User: A loop aspartate in the Pseudomonas regulatory protein Cro lies between an antibody Fv's heavy and light chains, with heavy-chain residues touching both its backbone and its side chain. What surrounds it?

The target: MERISLSDFVTKIGQARVARALGCKPASIAKALKARRNIEVSVDTDGSCIAQEVRPFPSIAPDDLELQQAKSSSLA

The starting Fv: VH: QVQLVQSGAEVKKPGSSVKVSCKVSGGSIKNVTINWVRQAPGQGLEWMGRINNFLRMTNYAQKFQGRVTITADESTSTAYMELSSLRSEDTAVYYCARRDKKENLEIWGQGTMVTVSS VL: DIQMTQSPSSLSASVGDRVTITCQASQDVSTNVNWYQHKPGKAPNLLISDASSLLTGVPSRFSGSGSGTHFTFTISSLQPEDIATYYCQHANFLQPTTFGQGTKLEIK

Modelled complex:
């Protein structure tokens, strides 16, 4: 099990492969990197991945609704 | 039950190539990582490389870079390892293997003996 | 590629003995070390993943520990069926995989 930041993961295998590993579009990876979201990826020896995001609480951004929606998603 | 079934033993001349197959029986090769490992007589285990076809990734041990090619065919659920420019030192049993995370196991093929004789 | 160095290269022990094998990594590999058992005429068998996690069906007499660069594999009470060669392995999907040179275990 290897833990790696999203940024470092993209540097290592490229944006397209990271998107495939996480089940999302390459544009979603690019947006997350531009927003400097704190995303860590756990990579198992078979290549399967789980990504987790850590966000500040309370929010440092003005949109508490986005933060609440993100919290609900991360609980699953 | 998922099994890895490898092609049969081969006898090769130096300078030729060998292509060993590894079929996933009772399951799919989709989003599966297949590793290739060999053991020469009197020697230890040696990792050669791996493929994950879903991620479009192959990785090779530095020792085999340039001589080994690992591929997969999803339609037949079969992985292949081809080793070129064979030498007598390449005489070994070649294995394919994969993890089964659900069952917390590692599944190995039965091995393929490749003999390189001058 | 990361080097994995096992010690000893061979050992002989009696049924019921505690057996210890060590493995040294050439750099910090966290807990990304596996242990394999390989018997003649059979495919290698993964016993331990992530330094200490036993795979399904592996007897509890087998254990592993360590992190960083130093790793230990132990058989608490050796059984006749444990005759094999044992390998440590560094395994990380993002790096080349590397086996140790092996430890041949014999029963006196």
């Amino acid at each position: 099990m290897e833990r790696i930041s999203l940024s470092d993961f993209v540097t290592k295998i490229g944006q397209a492969r990271v998107a495939r590993a996480l089940g999302c579009k390459p544009a979603s990876i690019a947006k997350a990197l531009k927003a400097r979201r704190n995303i860590e990826v756990s990579v198992d020896t078979d290549g399967s991945c789980i990504a987790q995001e850590v966000r500040p609480f309370p929010s440092i951004a003005p949109d508490d609704l986005e933060l609440q929606q993100a919290k609900s998603s991360s609980l699953a | 039950q998922v099994q890895l079934v490898q092609s049969g033993a081969e006898v090769k001349k130096p300078g030729s190539s060998v292509k060993v197959s590894c079929k996933v029986s009772g399951g799919s090769i989709k989003n599966v990582t297949i590793n290739w490992v060999r053991q020469a007589p009197g020697q230890g285990l040696e990792w050669m490389g791996r493929i994950n076809n879903f991620l479009r990734m192959t990785n090779y041990a530095q020792k085999f870079q340039g001589r080994v090619t690992i591929t997969a065919d999803e339609s037949t659920s079969t992985a292949y390892m081809e080793l070129s420019s064979l030498r007598s030192e390449d005489t070994a049993v070649y294995y394919c293997a994969r993890r089964d995370k659900k069952e917390n196991l590692e599944i190995w093929g039965q091995g393929t003996m490749v003999t390189v004789s001058s | 590629d990361i080097q994995m160095t096992q010690s000893p290269s061979s050992l002989s022990a009696s049924v019921g003995d505690r057996v210890t094998i060590t493995c040294q990594a050439s750099q910090d590999v966290s807990t990304n070390v596996n242990w394999y058992q390989h018997k003649p005429g059979k495919a290698p068998n993964l016993l331990i993943s992530d330094a200490s996690s036993l795979l399904t069906g592996v007897p509890s007499r087998f254990s592993g520990s360590g992190s960083g660069t130093h790793f230990t594999f132990t058989i608490s009470s050796l059984q006749p069926e444990d005759i094999a060669t044992y390998y440590c392995q560094h395994a990380n999907f993002l790096q080349p995989t590397t086996f140790g040179q092996g430890t041949k275990l014999e029963i006196k």

Model: That is Cro's D46, numbering each chain sequentially. Nearby are the hydrophobic I4, F9, I13 and V43, the acidic E2 and D44, and a helix carrying R17, R20 and A21. All structures and outcomes here come from computation, not measurement.

User: Light F93 rests on Cro's V43, T45, D46 and G47, and light L94 on I4, F9 and K12. Would the light F93Y+L94R mutant bind less well than the start?

Model: Yes, far less well, by prediction. No reliable pose emerges. Both changes bring polar groups to a largely hydrophobic patch, and Cro's K12 may repel the arginine, but their effects can't be separated.

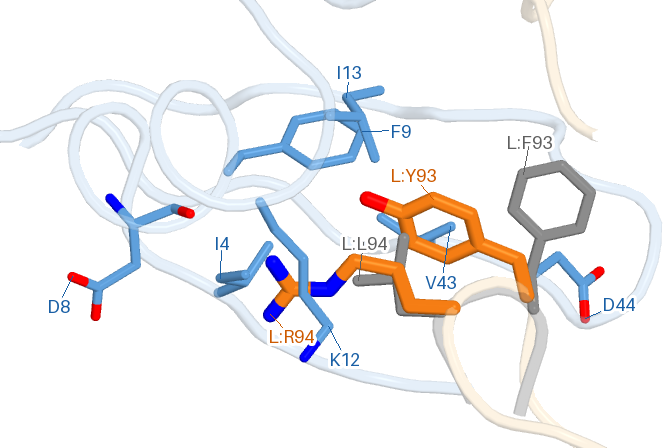
Light F93Y+L94R laid onto the starting pose near Cro's F9, K12 and V43, with old side chains gray, new ones orange and target residues blue. Dashes in these pictures mark polar contacts in a single prediction; a bond that most other predictions lack is treated as absent in the text.

User: Light N92 hydrogen-bonds to Cro's E2 and lies against it. How is binding affected by light N92S?

Model: Positively, in the prediction, making this the best design so far. Serine keeps the hydrogen bond with less bulk. New bonds link heavy N52 to Cro's D46 backbone and the light L94 backbone to K12, so the smaller residue may let the Fv settle closer.

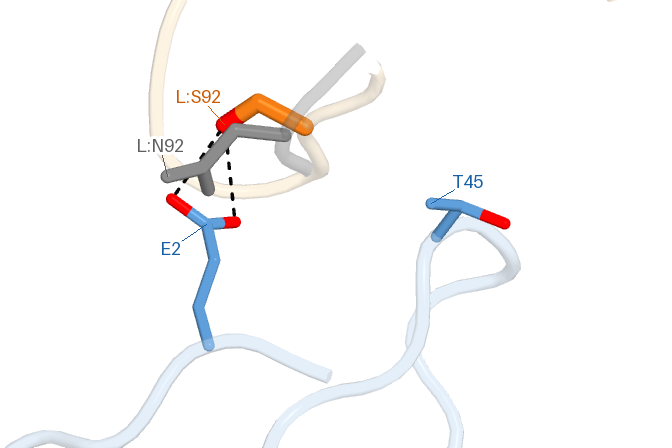
Light N92S beside Cro's E2 and T45.

User: Heavy T33 touches Cro's D46 and hydrogen-bonds to its backbone. Does heavy T33V improve binding, or is it a liability?

Model: It improves predicted binding and is carried forward. Valine gives up the bond but still touches D46, while heavy F54 gains contact with Cro's A21, heavy L55 with G47, and light F93 with F9. With heavy N52 already bonding to that backbone, the hydroxyl is probably dispensable.

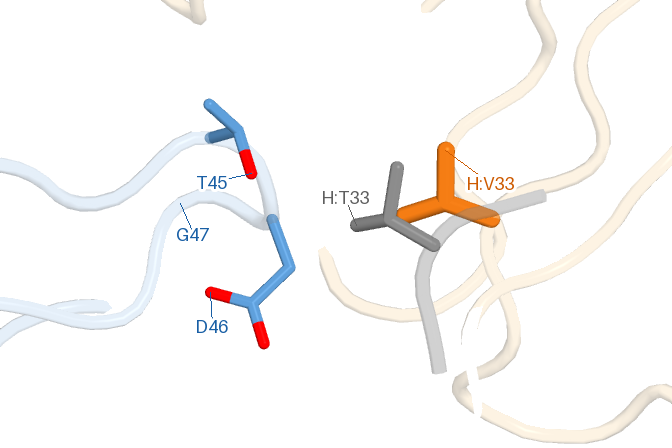
Heavy T33V beside Cro's T45, D46 and G47.

User: Heavy F54 contacts Cro's R20, A21 and G47, and light F93 now contacts F9, I13, V43, T45 and G47. Their backbones bond to R20 and E2, respectively. Briefly: heavy F54L + light F93R and binding?

Model: The pair is predicted to impair it severely, leaving no trustworthy pose. Burying arginine among hydrophobic residues is a plausible cause, though the other lost ring could matter too.

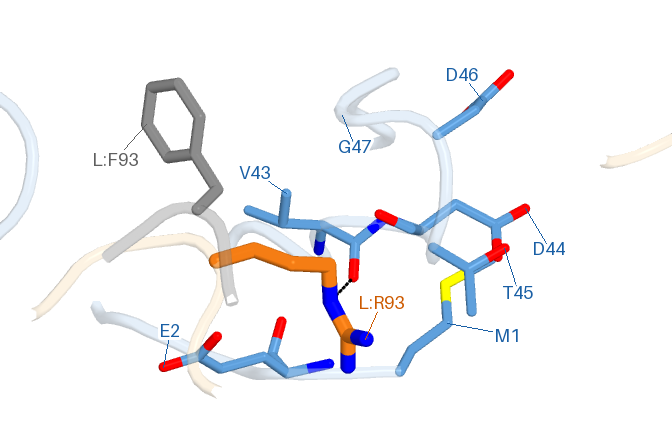
Light F93R near Cro's E2, V43 and D44.

User: Light L94 touches Cro's E2, I4, F9 and K12, with backbone bonds to E2 and K12. Light T97 makes no lasting contact. Would light L94F+T97P bind weaker than the best design so far, or stronger?

Model: Stronger, the prediction says, so both changes stay. Light F94 loses those backbone bonds but keeps the packing and also reaches V43. The ring may fill the hydrophobic patch better, while light P97, still clear of Cro, may stiffen the loop. Neither can be credited alone.

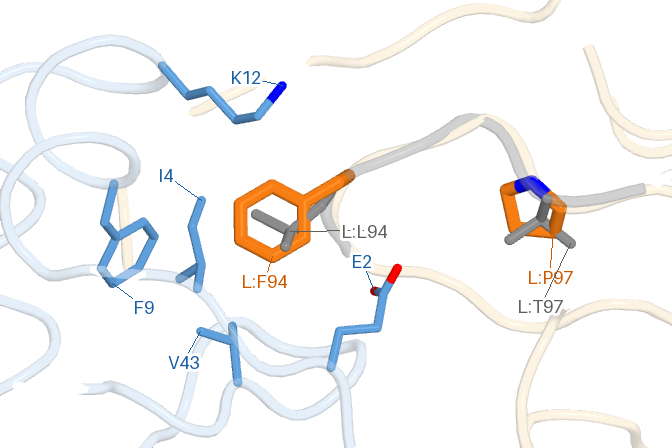
Light L94F+T97P, with Cro's I4, F9, K12 and V43.

User: Heavy L55 sits against Cro's R20, A21 and G47, its backbone bonded to R17. Give a verdict on heavy L55M: tighter, looser, or the same?

Model: Much looser, as modelled. Methionine keeps the bond and the A21 and G47 contacts, but leans on R17 instead of R20. Leucine's branched shape probably fits better, though so small a shift hardly explains the size of the drop.

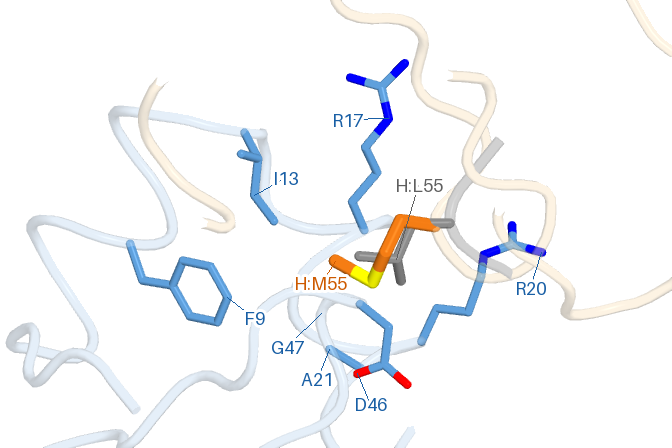
Heavy L55M near Cro's R17, R20 and A21.

User: Light F94 covers Cro's E2, I4, F9, K12 and V43. Would light F94W bind less well than the best design so far?

Model: Yes, it is expected to bind far less well. Tryptophan touches the same residues, but light N32 loses its bond to Cro's M1 backbone, and the light F93 backbone its bond to E2. The bulkier ring may nudge Cro's N-terminus away.

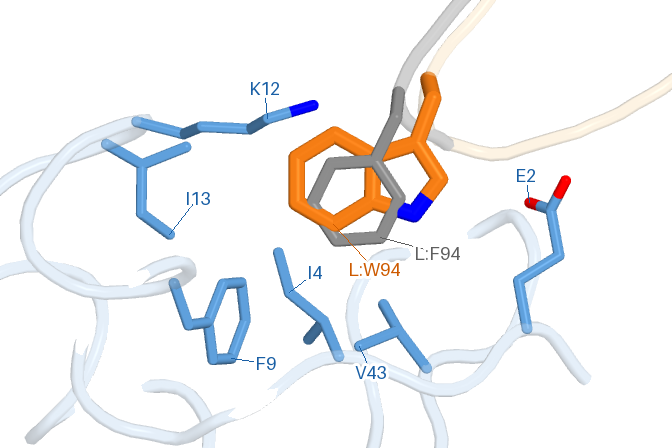
Light F94W against Cro's E2, I4 and F9.

User: Neither heavy S28 nor heavy E103 touches Cro consistently. How does heavy S28T+E103L affect binding?

Model: It doesn't, really, in the prediction. The new residues also stay off the target, which probably explains it, and they aren't kept.

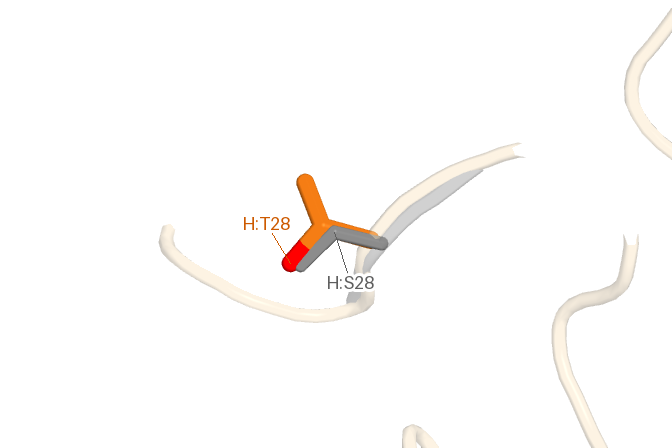
Heavy S28T, with no Cro residue close enough to draw.

User: Light F93 now nestles against Cro's I13, V43, T45, D46 and G47, its backbone bonded to E2. Is light F93W an improvement or a liability?

Model: A large predicted liability. Tryptophan keeps everything except the I13 contact. The double ring may be too wide to seat as deeply as phenylalanine.

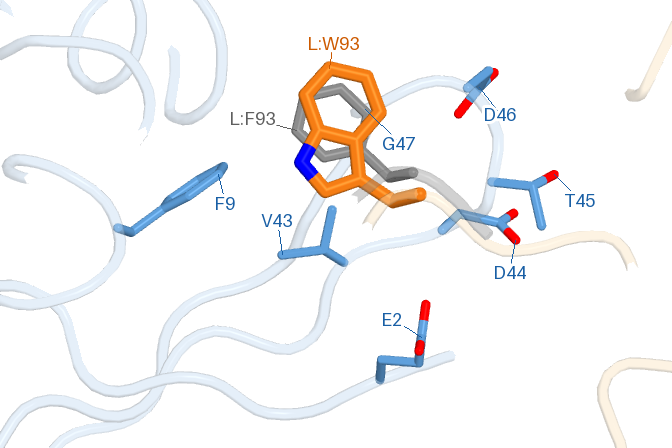
Light F93W beside Cro's V43, T45 and D46.

User: Heavy M57 lies on Cro's I13 and R17, and heavy L55 on R20, A21 and G47. Briefly: heavy L55Q+M57W and binding?

Model: Computed binding is greatly impaired. Heavy W57 touches what methionine did. Heavy Q55 adds a bond to Cro's R17 backbone but abandons R20, A21 and G47. That again suggests leucine's packing matters, although the tryptophan may share the blame.

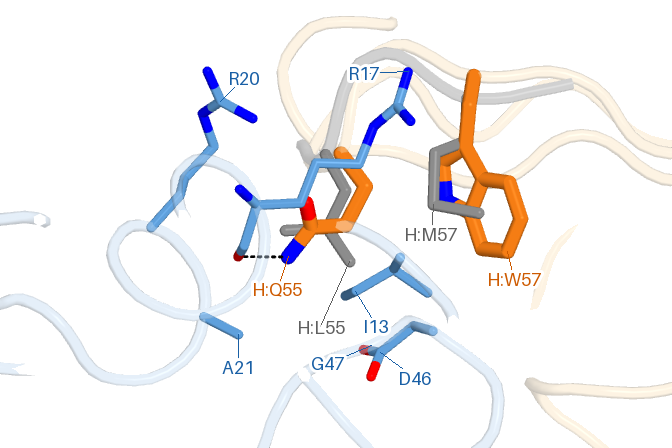
Heavy L55Q+M57W near Cro's I13, R17 and R20.

User: Back to light F94, on Cro's E2, I4, F9, K12 and V43. Would light F94Y bind weaker or stronger?

Model: Far weaker, by prediction. Tyrosine loses the V43 contact, and its hydroxyl finds no partner on Cro. A polar tip is probably costly in this greasy spot.

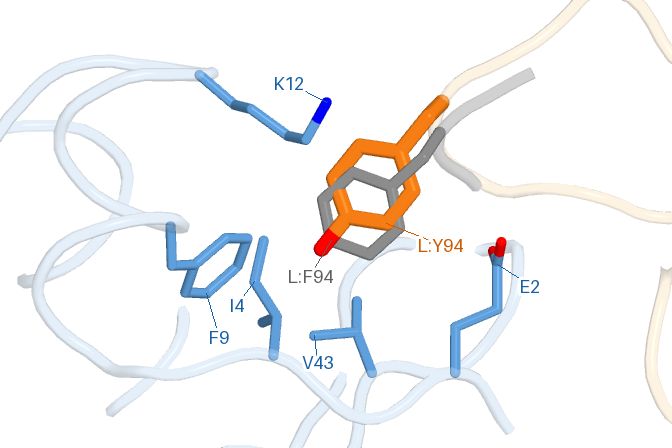
Light F94Y near Cro's I4, F9 and V43.

User: Light D50 only grazes Cro's M1. Your verdict on light D50E: tighter, looser, or the same?

Model: About the same in the model, so aspartate stays. Glutamate reaches the M1 backbone with a hydrogen bond but also approaches Cro's negative D44. The two effects may cancel.

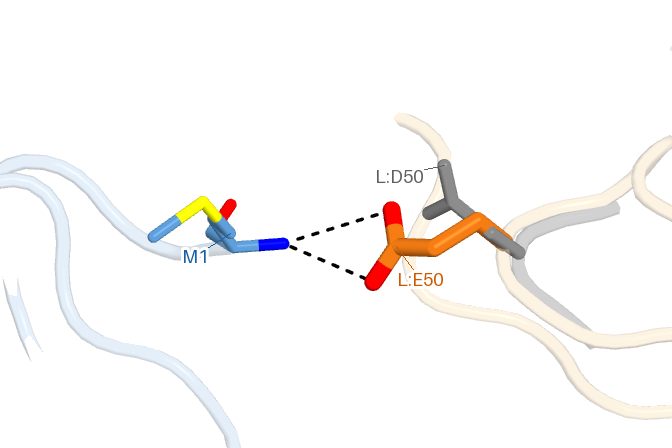
Light D50E beside Cro's M1.

User: Light F93 still spans Cro's I13, V43 and T45 through G47. Would light F93H bind less well than the best design so far?

Model: Yes, the predicted loss is large. Histidine bonds to Cro's D44 backbone but keeps only V43 of the old packing. Heavy R99 and K101 gain contacts with Cro's D44 to D46 stretch, while heavy V33 and N52 lose D46 and heavy L55 loses G47. The smaller, polar ring seems to let the interface shift.

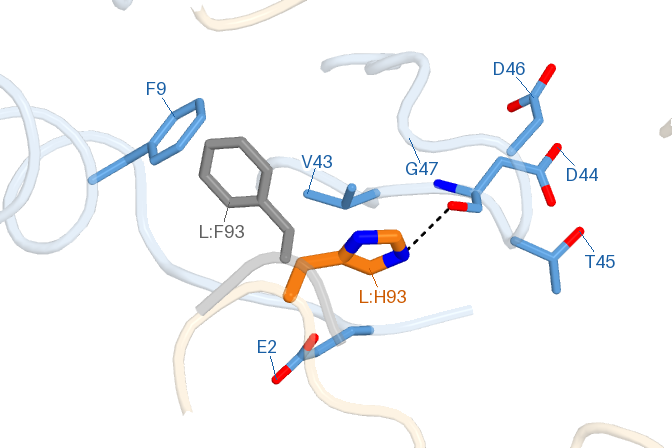
Light F93H near Cro's V43, D44 and T45.

User: And how is binding affected by light F93V, replacing that same ring?

Model: Very negatively, as computed. Valine touches Cro's V43, D44 and T45 but misses I13, D46 and G47. Heavy K101 gains packing on D44 and D46, yet heavy N52, F54 and L55 lose their hold on D46, A21 and G47, respectively. Hydrophobicity apparently isn't enough without phenylalanine's reach.

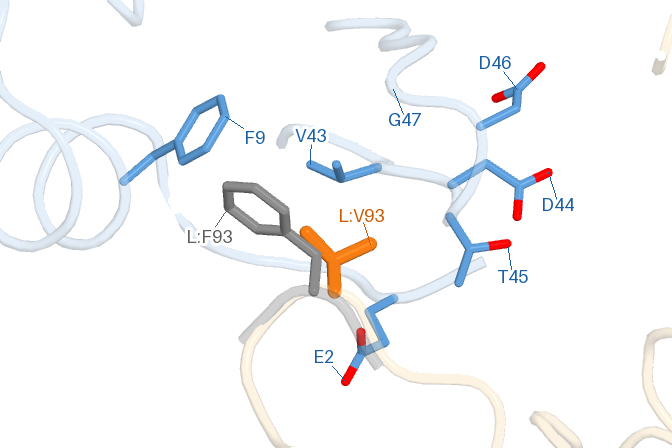
Light F93V near Cro's V43, D44 and T45.

User: Heavy N52 bonds to Cro's D46 backbone. Heavy F54 rests on R20 and A21, its backbone bonded to R20. Does heavy N52G+F54I help binding or hurt it?

Model: It is predicted to hurt. Glycine makes no stable contact, and isoleucine merely brushes R20. Heavy R56 is no longer close to Cro's like-charged R20, but that relief probably can't repay the lost bonds and packing. Either change could be responsible.

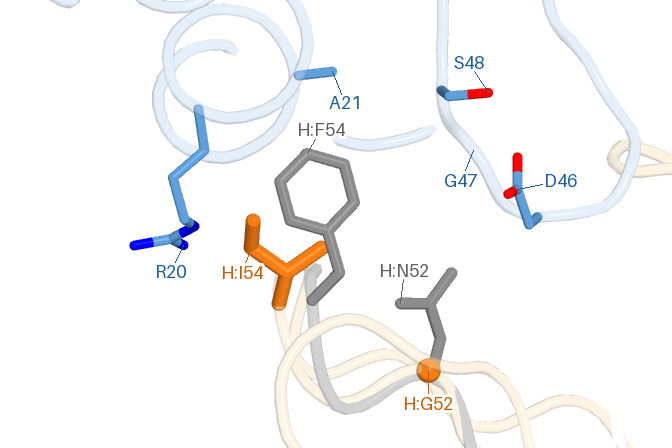
Heavy N52G+F54I near Cro's R20, A21 and D46.

User: Which design is best overall?

Model: The one with heavy T33V and light N92S+L94F+T97P. It has a confidently modelled interface and is predicted to bind far better than the start.

Its sequence: VH: QVQLVQSGAEVKKPGSSVKVSCKVSGGSIKNVVINWVRQAPGQGLEWMGRINNFLRMTNYAQKFQGRVTITADESTSTAYMELSSLRSEDTAVYYCARRDKKENLEIWGQGTMVTVSS VL: DIQMTQSPSSLSASVGDRVTITCQASQDVSTNVNWYQHKPGKAPNLLISDASSLLTGVPSRFSGSGSGTHFTFTISSLQPEDIATYYCQHASFFQPPTFGQGTKLEIK

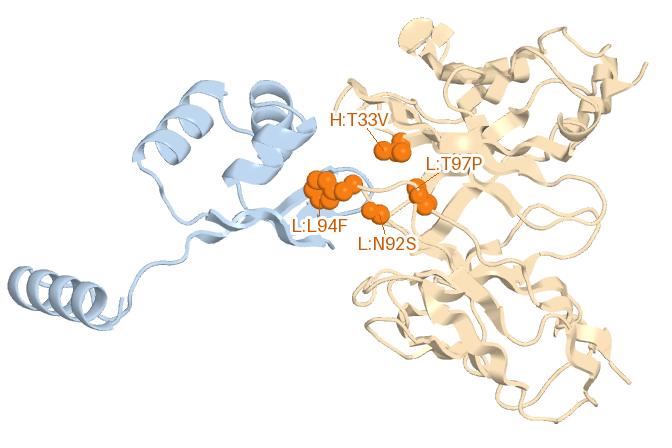
The final complex, with Cro pale blue, the Fv pale orange and side chains that differ from the start as orange spheres.

User: So what does Cro want from a binder?

Model: The predictions favor phenylalanine at light 93 and 94, covering the hydrophobic patch of Cro's I4, F9, I13 and V43. Tryptophan at either position, tyrosine at light 94, and histidine or valine at light 93 all fare badly. Next door, they favor a small hydrogen-bonding serine at light 92 for Cro's E2.

Around Cro's D46, they favor valine at heavy 33, with heavy N52 bonding to the backbone and heavy K101, never varied, forming salt bridges to D44 and D46. Against R20 and A21, they favor branched leucine at heavy 55 and, less certainly, phenylalanine at heavy 54. Avoid trading that close packing for extra hydrogen bonds, or putting bulkier or more polar side chains into the hydrophobic patch.